A surface that mixes charged groups with aromatic and aliphatic side chains asks two things of a binder: to cover the nonpolar parts, and to find partners for any charges it screens from water. Such was the site on this target, a Fur family transcriptional regulator from an unclassified Algoriphagus.

The target sequence: MRNTPARRKILAVITNSDHILSYPEIKALIGEICSRVTIYRVLERLEQEGAIYKVAGVDGTFRFGSQSPKDNRNSYIHFSCNACRSVTKLNEDSVTINGPLMHQIHFSYLSITGLCPECRESQKI

The starting minibinder, 64 residues long: MSPEEEIKKLFKEYDDILDELEDDEEYQEFLKRFDELEIKDGTAKGWYYSLYELYEFLKKKLNQ

In silico complex, binder last:
């Protein structure tokens, strides 16, 4: 299918975000350019094309992040803030496995929880 | 088959046809009615429900 205005805007907001966006966050950023169902269709298409990835959180909410095919291993590290509930992507080198690993890893996903820098700073006296 | 696998199969089969229906009045009415439904946006259940309803609408339309 052709590159529609909806496809371009949805991909742009996901790619430019420092967060992994939920559907309500995407809808708020793109405005009223298309219907709910059209947004779902675009997101499914972008995932199937490999431009974005989709994860489900423990709350059952889907979130969407950009996928870089050039430099990435199939390794994703997400940080969930317990206070503001944002989900952000950490650098792949933020976590290392120390010691010998005998396994062959094809894909990894790690979810970490705690307080993001902004919430941590807000809680300092 | 998981709901995610089923949706990927339905997408491959039908999504290009939906692009051809962009100006179809019955499809546009479906989109408006669906936007008015009170569904928990962004949940996996709401997501799968929405896409299954879309593909059921399309199957009925193509059988007319």
């Amino acid at each position: 299918m052709r590159n529609t205005p909806a496809r371009r805007k949805i991909l742009a907001v996901i790619t430019n975000s420092d967060h992994i966006l939920s559907y309500p966050e995407i809808k708020a950023l793109i405005g009223e350019i298309c219907s709910r169902v059209t947004i779902y269709r675009v997101l499914e298409r972008l995932e199937q094309e490999g431009a974005i990835y989709k994860v489900a959180g423990v709350d059952g909410t889907f979130r969407f992040g950009s996928q870089s095919p050039k430099d990435n291993r199939n390794s994703y590290i997400h940080f969930s803030c317990n206070a503001c509930r944002s989900v952000t992507k950490l650098n792949e080198d933020s976590v290392t496995i120390n010691g010998p690993l005998m396994h062959q890893i094809h894909f990894s996903y790690l979810s970490i929880t705690g307080l993001c820098p902004e919430c941590r700073e807000s809680q300092k006296i | 088959m998981s709901p995610e696998e089923e949706i990927k199969k339905l997408f491959k089969e039908y999504d290009d046809i939906l692009d051809e229906l962009e100006d179809d009045e019955e499809y546009q009415e479906f989109l408006k009615r669906f936007d008015e439904l009170e569904i928990k946006d962004g949940t996996a259940k709401g997501w799968y429900y929405s896409l299954y309803e879309l593909y059921e609408f399309l199957k009925k339309k193509l059988n007319q």

All structures and binding effects described here were inferred by computation, not observed in experiments.

In the starting model, the binder's first helix offered D15 and D19 to target R41 and R45. Its second helix and the following loop met target S35, R36 and V37, while its third helix lay against target Y40 and F62. Each round applied a set of swaps to the parent sequence, the best design up to that point.

Round 1 introduced W47M + S50V into the starting design and produced a predicted gain in binding. Both swaps lay in the third helix. Tryptophan had touched target Y40, L43, F62 and F64, whereas the slimmer methionine kept only Y40 and F62. Valine met target Y40 as serine had, but with a nonpolar surface that may have suited the ring better. New hydrogen bonds joined the binder's G42 backbone to target Y40 and binder Y48 to target K54. Neither swap could be credited alone, and both were carried forward.

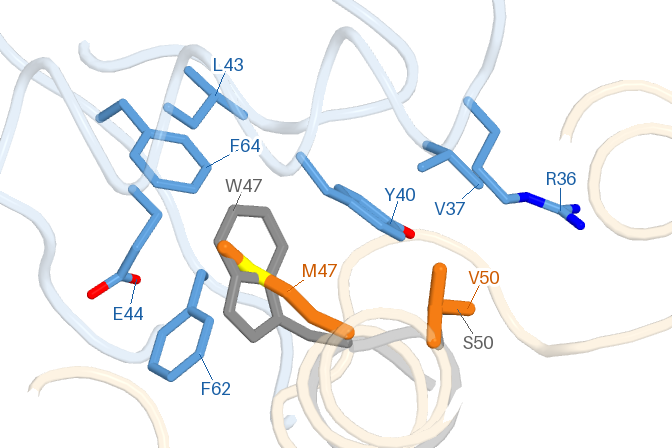
W47M + S50V near target Y40, L43, F62 and F64, with old side chains in gray, new ones in orange and target residues in blue. These views use one predicted model apiece and draw its polar contacts as dashes; some don't hold up in repeat predictions, and the text doesn't count them.

Given D15L + I39Y in round 2, the model expected greatly diminished binding and could not place the binder reliably. D15, in the first helix, had formed salt bridges with target R41 and R45, which leucine cannot make. In the loop, I39 had rested against target R36. Lost charge pairing was a plausible cause, though the bulkier tyrosine may have contributed.

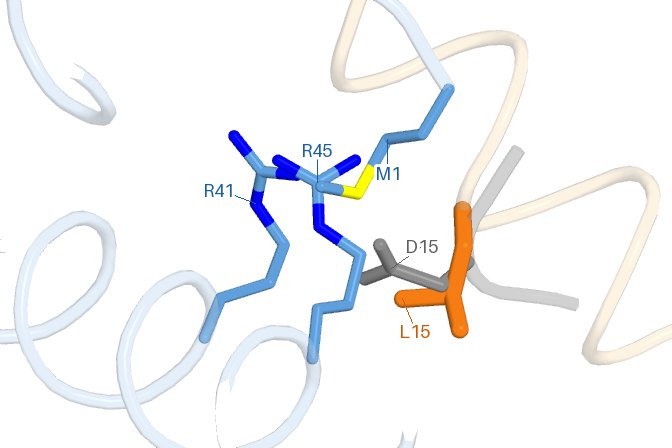
D15L beside target M1, R41 and R45.

Round 3, E4R + D19E + F34L + I39V, was a predicted regression from the parent sequence. In the first helix, arginine replaced a salt bridge to target K54 with two neighboring positive charges, and the longer acid at position 19 touched target R2 instead of pairing with R41. Leucine preserved the second helix's contacts with target R36 and V37, while the loop's new valine only grazed R36. The two lost salt bridges offered the likeliest explanation.

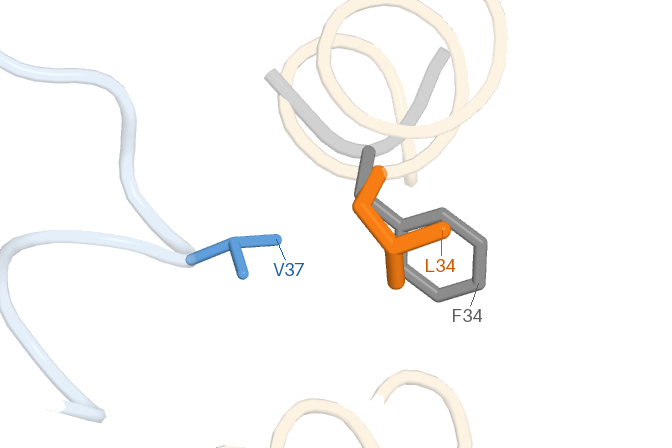
F34L next to target V37.

When introduced in round 4, F11W + L51I impaired modelled binding. In the first helix, tryptophan exchanged phenylalanine's contact with target R45 for one with R41 and added a hydrogen bond to target Q48. In the third helix, isoleucine nearly lost the contact leucine had made with target Y40, and binder Y48 released target K54. The new hydrogen bond apparently did not repay these changes.

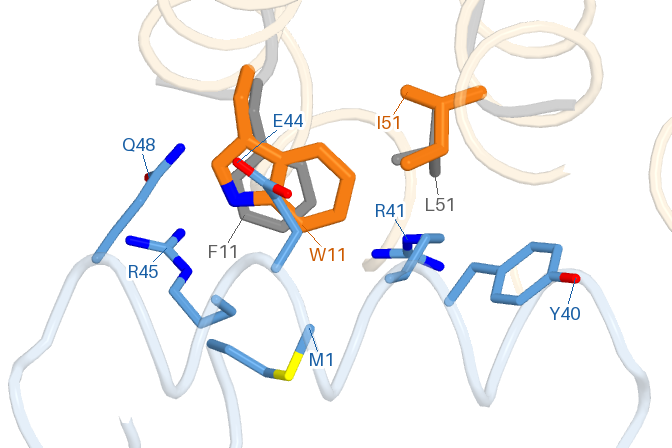
F11W + L51I among target Y40, R41, E44, R45 and Q48.

Round 5 brought L31A + D35N: predicted binding deteriorated against the parent sequence. Both second-helix positions kept their partners, alanine touching target V37 and asparagine meeting target S35 and the backbone of R36. Elsewhere some contacts formed, but binder E4 lost its salt bridge to target K54 and binder D15 its backbone hydrogen bond to target R41. The local contacts did not explain the loss, although a smaller nonpolar surface and a missing charge may have mattered.

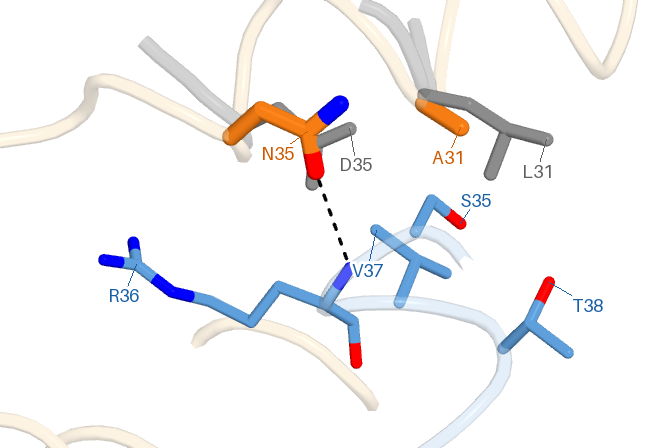
L31A + D35N alongside target S35, R36, V37 and T38.

Introduced into the parent sequence in round 6, I39V + V50H produced a large computed loss, with no dependable binding geometry. The loop's isoleucine had leaned on target R36, and the third helix's valine on target Y40. Shortening the first, or putting a polar ring in place of the second, may have disturbed the fit between these neighboring patches.

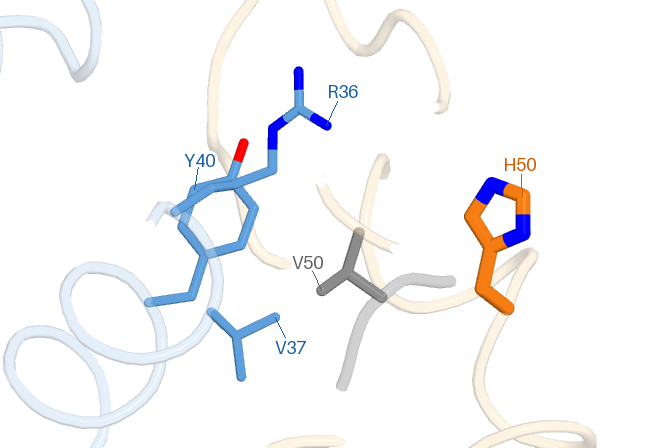
V50H, laid onto the earlier design's pose, with target R36, V37 and Y40.

With L31M + L37Y in round 7, the model expected far weaker binding and settled on no clear arrangement. Binder L31 had covered target V37, and the loop residue L37 had hydrogen-bonded through its backbone to target R36. Tyrosine has the same backbone groups, so any harm it did may have come from its bulk reshaping the loop.

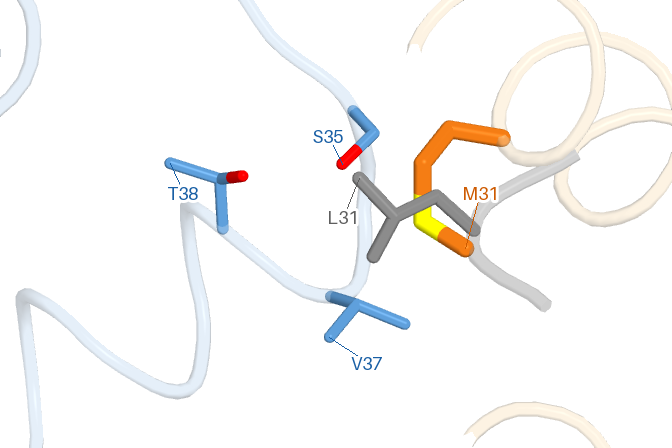
L31M near target S35, V37 and T38.

Round 8, F34M + G46T, was a predicted improvement on the parent sequence. Methionine retained the second helix's backbone hydrogen bond to target R36 and its packing against V37. In the third helix, threonine reached target Y40 where glycine had made no lasting contact. Binder V50 now also touched target R36 and V37, and binder L51 reached target E44, although binder Y27 lost its hydrogen bond to target R41. Fuller packing around the target's tyrosine was a reasonable explanation, and both swaps joined the parent sequence.

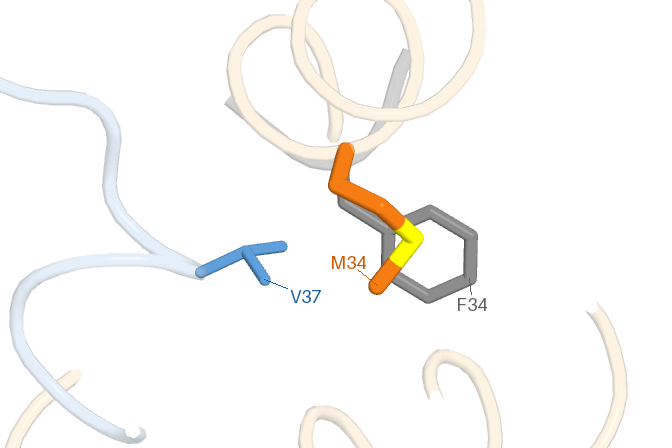
F34M beside target V37.

When made in round 9, I7V + F11L + L37I + L51M severely impaired predicted binding and left the binder's position uncertain. Binder I7, F11 and L51 had all touched target E44, and the backbone of binder L37 had held target R36. Every swap preserved nonpolar character, but changing three shapes around one target residue may have undone their joint fit.

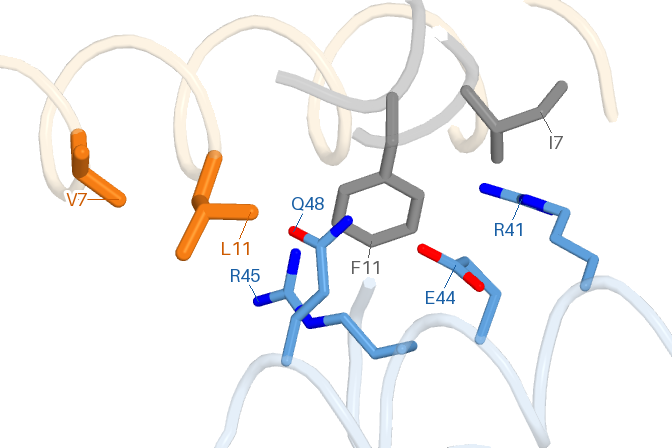
I7V + F11L, superimposed on the earlier design's pose, with target R41, E44, R45 and Q48.

Round 10 tried K8Q + D35N + D41L + L54D: computed binding fell sharply, and no trustworthy complex emerged. Binder K8 had been marginal to the interface, and D35 had met target S35 and R36. Leucine at loop position 41 could reproduce neither aspartate's salt bridge to target R36 nor its hydrogen bond to target Y40. L54D made the opposite exchange, putting a charge where the third helix had covered target V37 and R41. Either mismatch could have been costly.

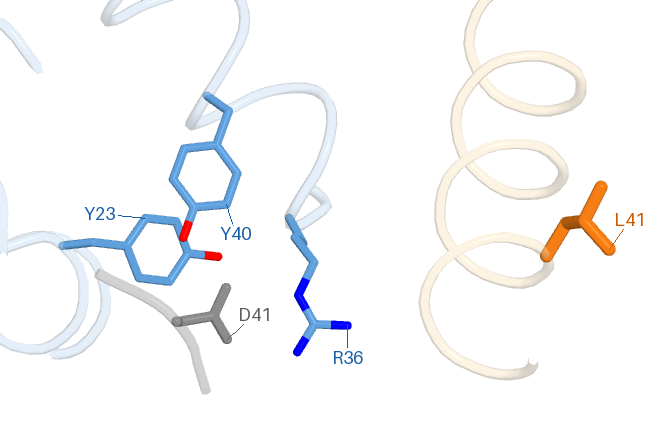
D41L, placed on the earlier design's pose, near target Y23, R36 and Y40.

Introduced in round 11, F11L + I39L produced a large predicted loss, again without a reliable placement. The binder's phenylalanine had spanned target E44, R45 and Q48, and its isoleucine had touched target R36. A smaller side chain at one site and different branching at the other may have loosened the packing in this background, though their shares could not be separated.

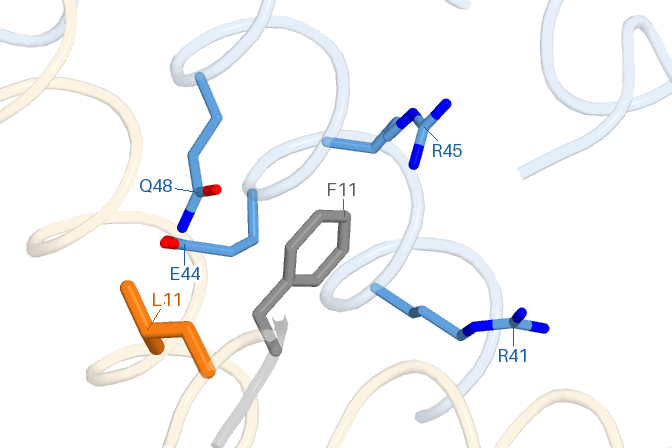
F11L, overlaid on the earlier design's pose, facing target R41, E44, R45 and Q48.

Given A44V + L51F in round 12, the model expected essentially unaltered binding. Both swaps sat in the third helix. Valine stayed against target F62 but lost alanine's backbone hydrogen bond to target G60. Phenylalanine kept leucine's contacts with target Y40 and E44 and added R41. Binder Y27 regained target R41, while binder Y48 let go of target K54 and F62. Gains and losses seemed to cancel, and the parent sequence stood.

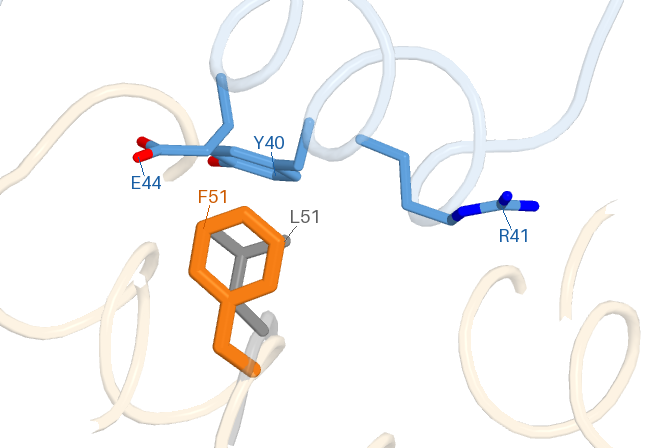
L51F among target Y40, R41 and E44.

Round 13, D16E + L18A + D35L + A44S, was a steep predicted regression, with the binder lying differently on the target. Position 16 had little contact before or after, but shortening binder L18 removed most of its packing against target R41. Leucine at 35 touched target C34 and S35 yet could not accept the hydrogen bond that aspartate had taken from the target's R36 backbone. Serine at 44 held neither target G60 nor F62. Some of these losses may have followed from the move rather than caused it.

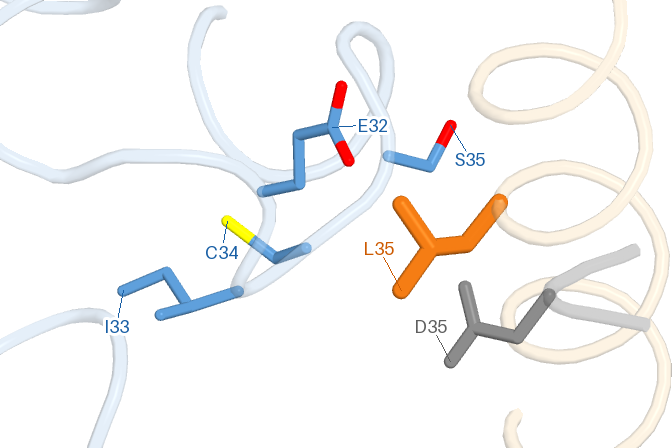
D35L near target E32, I33, C34 and S35, with the old binder laid onto the new pose.

When introduced in round 14, E36Y + L37I greatly impaired modelled binding. Where the second helix entered the loop, binder E36 had brushed target R36 and the L37 backbone had hydrogen-bonded to it. Neither replacement kept a lasting contact. The binder shifted, its F11 moving from target E44, R45 and Q48 to Y40 and R41. Isoleucine's branch near the backbone may have altered the turn, and losing an acid near the arginine may have added to the cost.

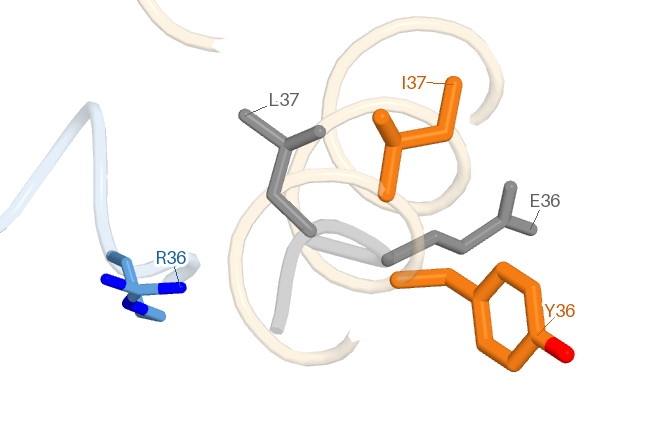
E36Y + L37I beside target R36.

Round 15 brought D16Q + V50E: predicted binding deteriorated badly, leaving no convincing bound structure. Binder D16 had only skimmed target M1 and R45, whereas V50 had nestled among target R36, V37 and Y40. Even with an arginine nearby, stripping water from a glutamate in that space was probably unfavorable.

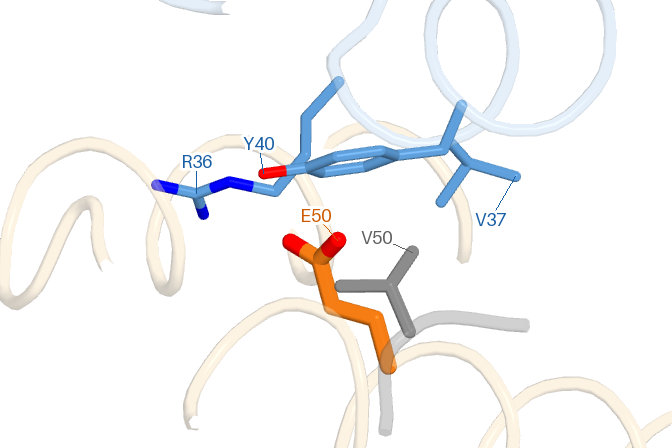
V50E, set onto the earlier design's pose, among target R36, V37 and Y40.

Introduced into the parent sequence in round 16, D19E + L31Y produced a large computed loss and no well-defined complex. Glutamate kept the charge with which binder D19 had paired with target R41, but changed its reach. Tyrosine put a broad ring where binder L31 had fitted against target V37. Poorer geometry at either site could have accounted for the result.

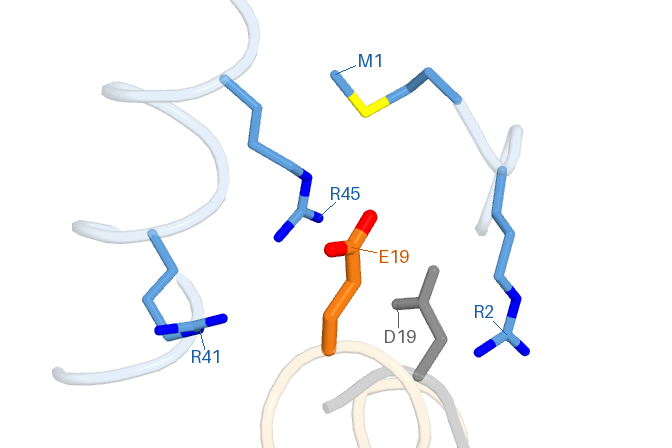
D19E near target M1, R2, R41 and R45.

Given F11L + Y14N + I39L + A44P in round 17, the model expected improved binding. Leucine at 11 retained only a faint contact with target R45, while binder K8, K12 and D15 gained contacts with target E44, R45 and M1, respectively. Position 14, also in the first helix, had no stable partner before or after, and leucine at 39 still met target R36. Proline kept the contact with target F62 without the backbone bond to G60, and may have steadied the start of the third helix.

All four swaps were carried forward. Because F11L + I39L had fared so poorly on the same parent sequence, the reversal depended on Y14N, A44P or both, though the contacts did not reveal how.

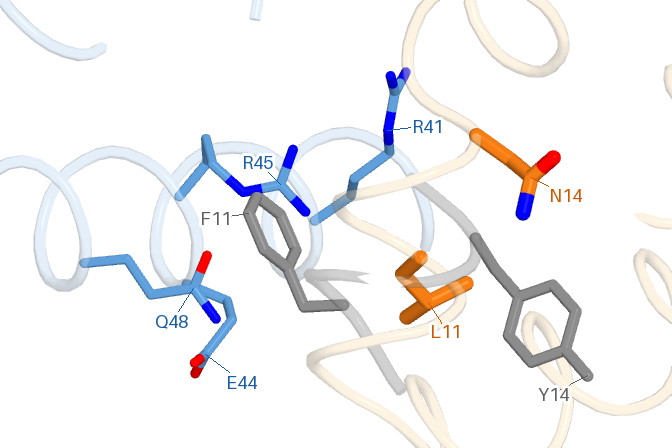
F11L + Y14N with target R41, E44, R45 and Q48.

Round 18, L31T + M34V + G42M + M47L, amounted to no clear predicted change from the parent sequence. Threonine and leucine kept their predecessors' partners. Methionine at loop position 42 added packing against target Y40, F62 and F64 and preserved the backbone bond to F62, but lost the one to Y40. Backbone bonds from binder positions 34 and 37 to target R36 disappeared as one from binder K40 formed. The exchanges appeared to balance, and the swaps were not retained.

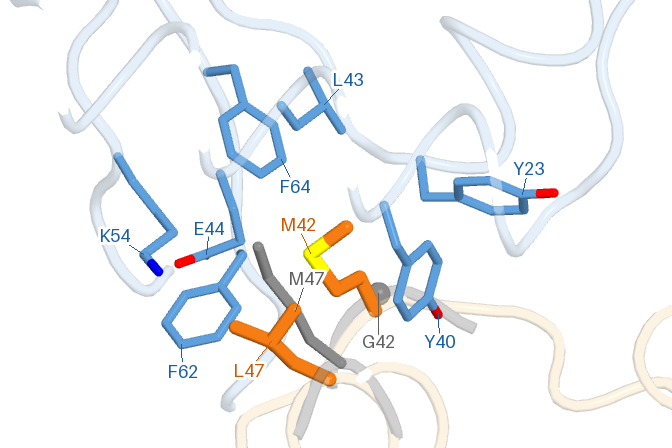
G42M + M47L among target Y40, L43, E44, F62 and F64.

When introduced in round 19, D19K + L37E + L39M + V50Y impaired predicted binding. Lysine gave up salt bridges to target R2 and R41 and brought a positive charge close to R2. The binder's loop largely released target R36: position 37 lost its backbone bond, position 39 its packing and D41 its salt bridge. Tyrosine kept valine's contacts and added a hydrogen bond to target R36, which apparently did not compensate.

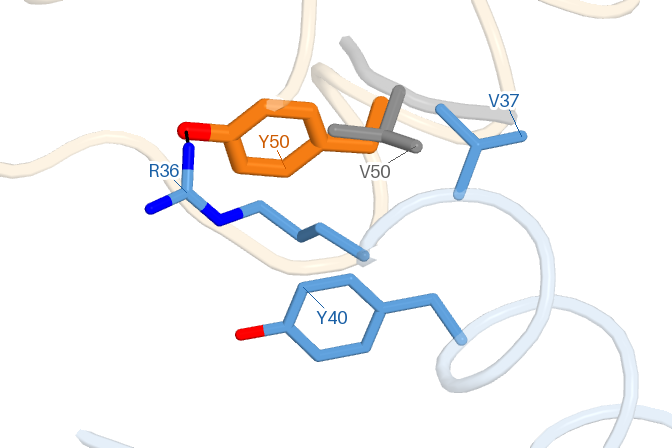
V50Y against target R36, V37 and Y40.

The best design was that of round 17, predicted to bind far better than the start. It carried F11L + Y14N + F34M + I39L + A44P + G46T + W47M + S50V.

Its sequence: MSPEEEIKKLLKENDDILDELEDDEEYQEFLKRMDELELKDGTPKTMYYVLYELYEFLKKKLNQ

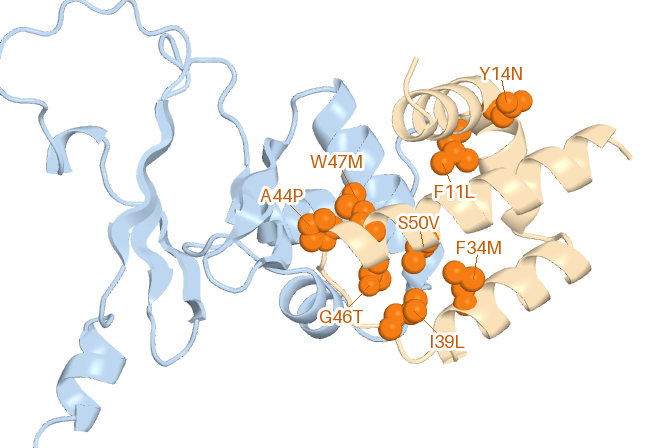
The whole final complex, with the target in pale blue, the binder in pale orange and side chains that differ from the start as orange spheres.

The predictions favored a binder that met this target's arginines with short acids: D15 for target R41 and R45, D19 for target R2 and R41, and D41 for target R36. That last arginine was also held by the binder's backbone at 34 and 37, while binder D35 bonded to its main chain. Alongside these polar anchors, the predictions favored moderately sized, mostly nonpolar side chains. Binder L31, M34, V50 and L54 covered target V37, and binder T46, M47, V50 and L51 surrounded target Y40. Binder P44 and M47 rested on target F62, whose backbone paired with that of binder G42.

They disfavored designs that removed, lengthened or reversed the anchoring acids, put charges at binder positions 50 or 54, or replaced binder L37, although each such swap came with others. Extra bulk at binder positions 42 or 51 added contacts without a net predicted gain in the combinations tried. Even conservative swaps depended on context, since the leucines at 11 and 39 were favored only when accompanied by asparagine at 14 and proline at 44.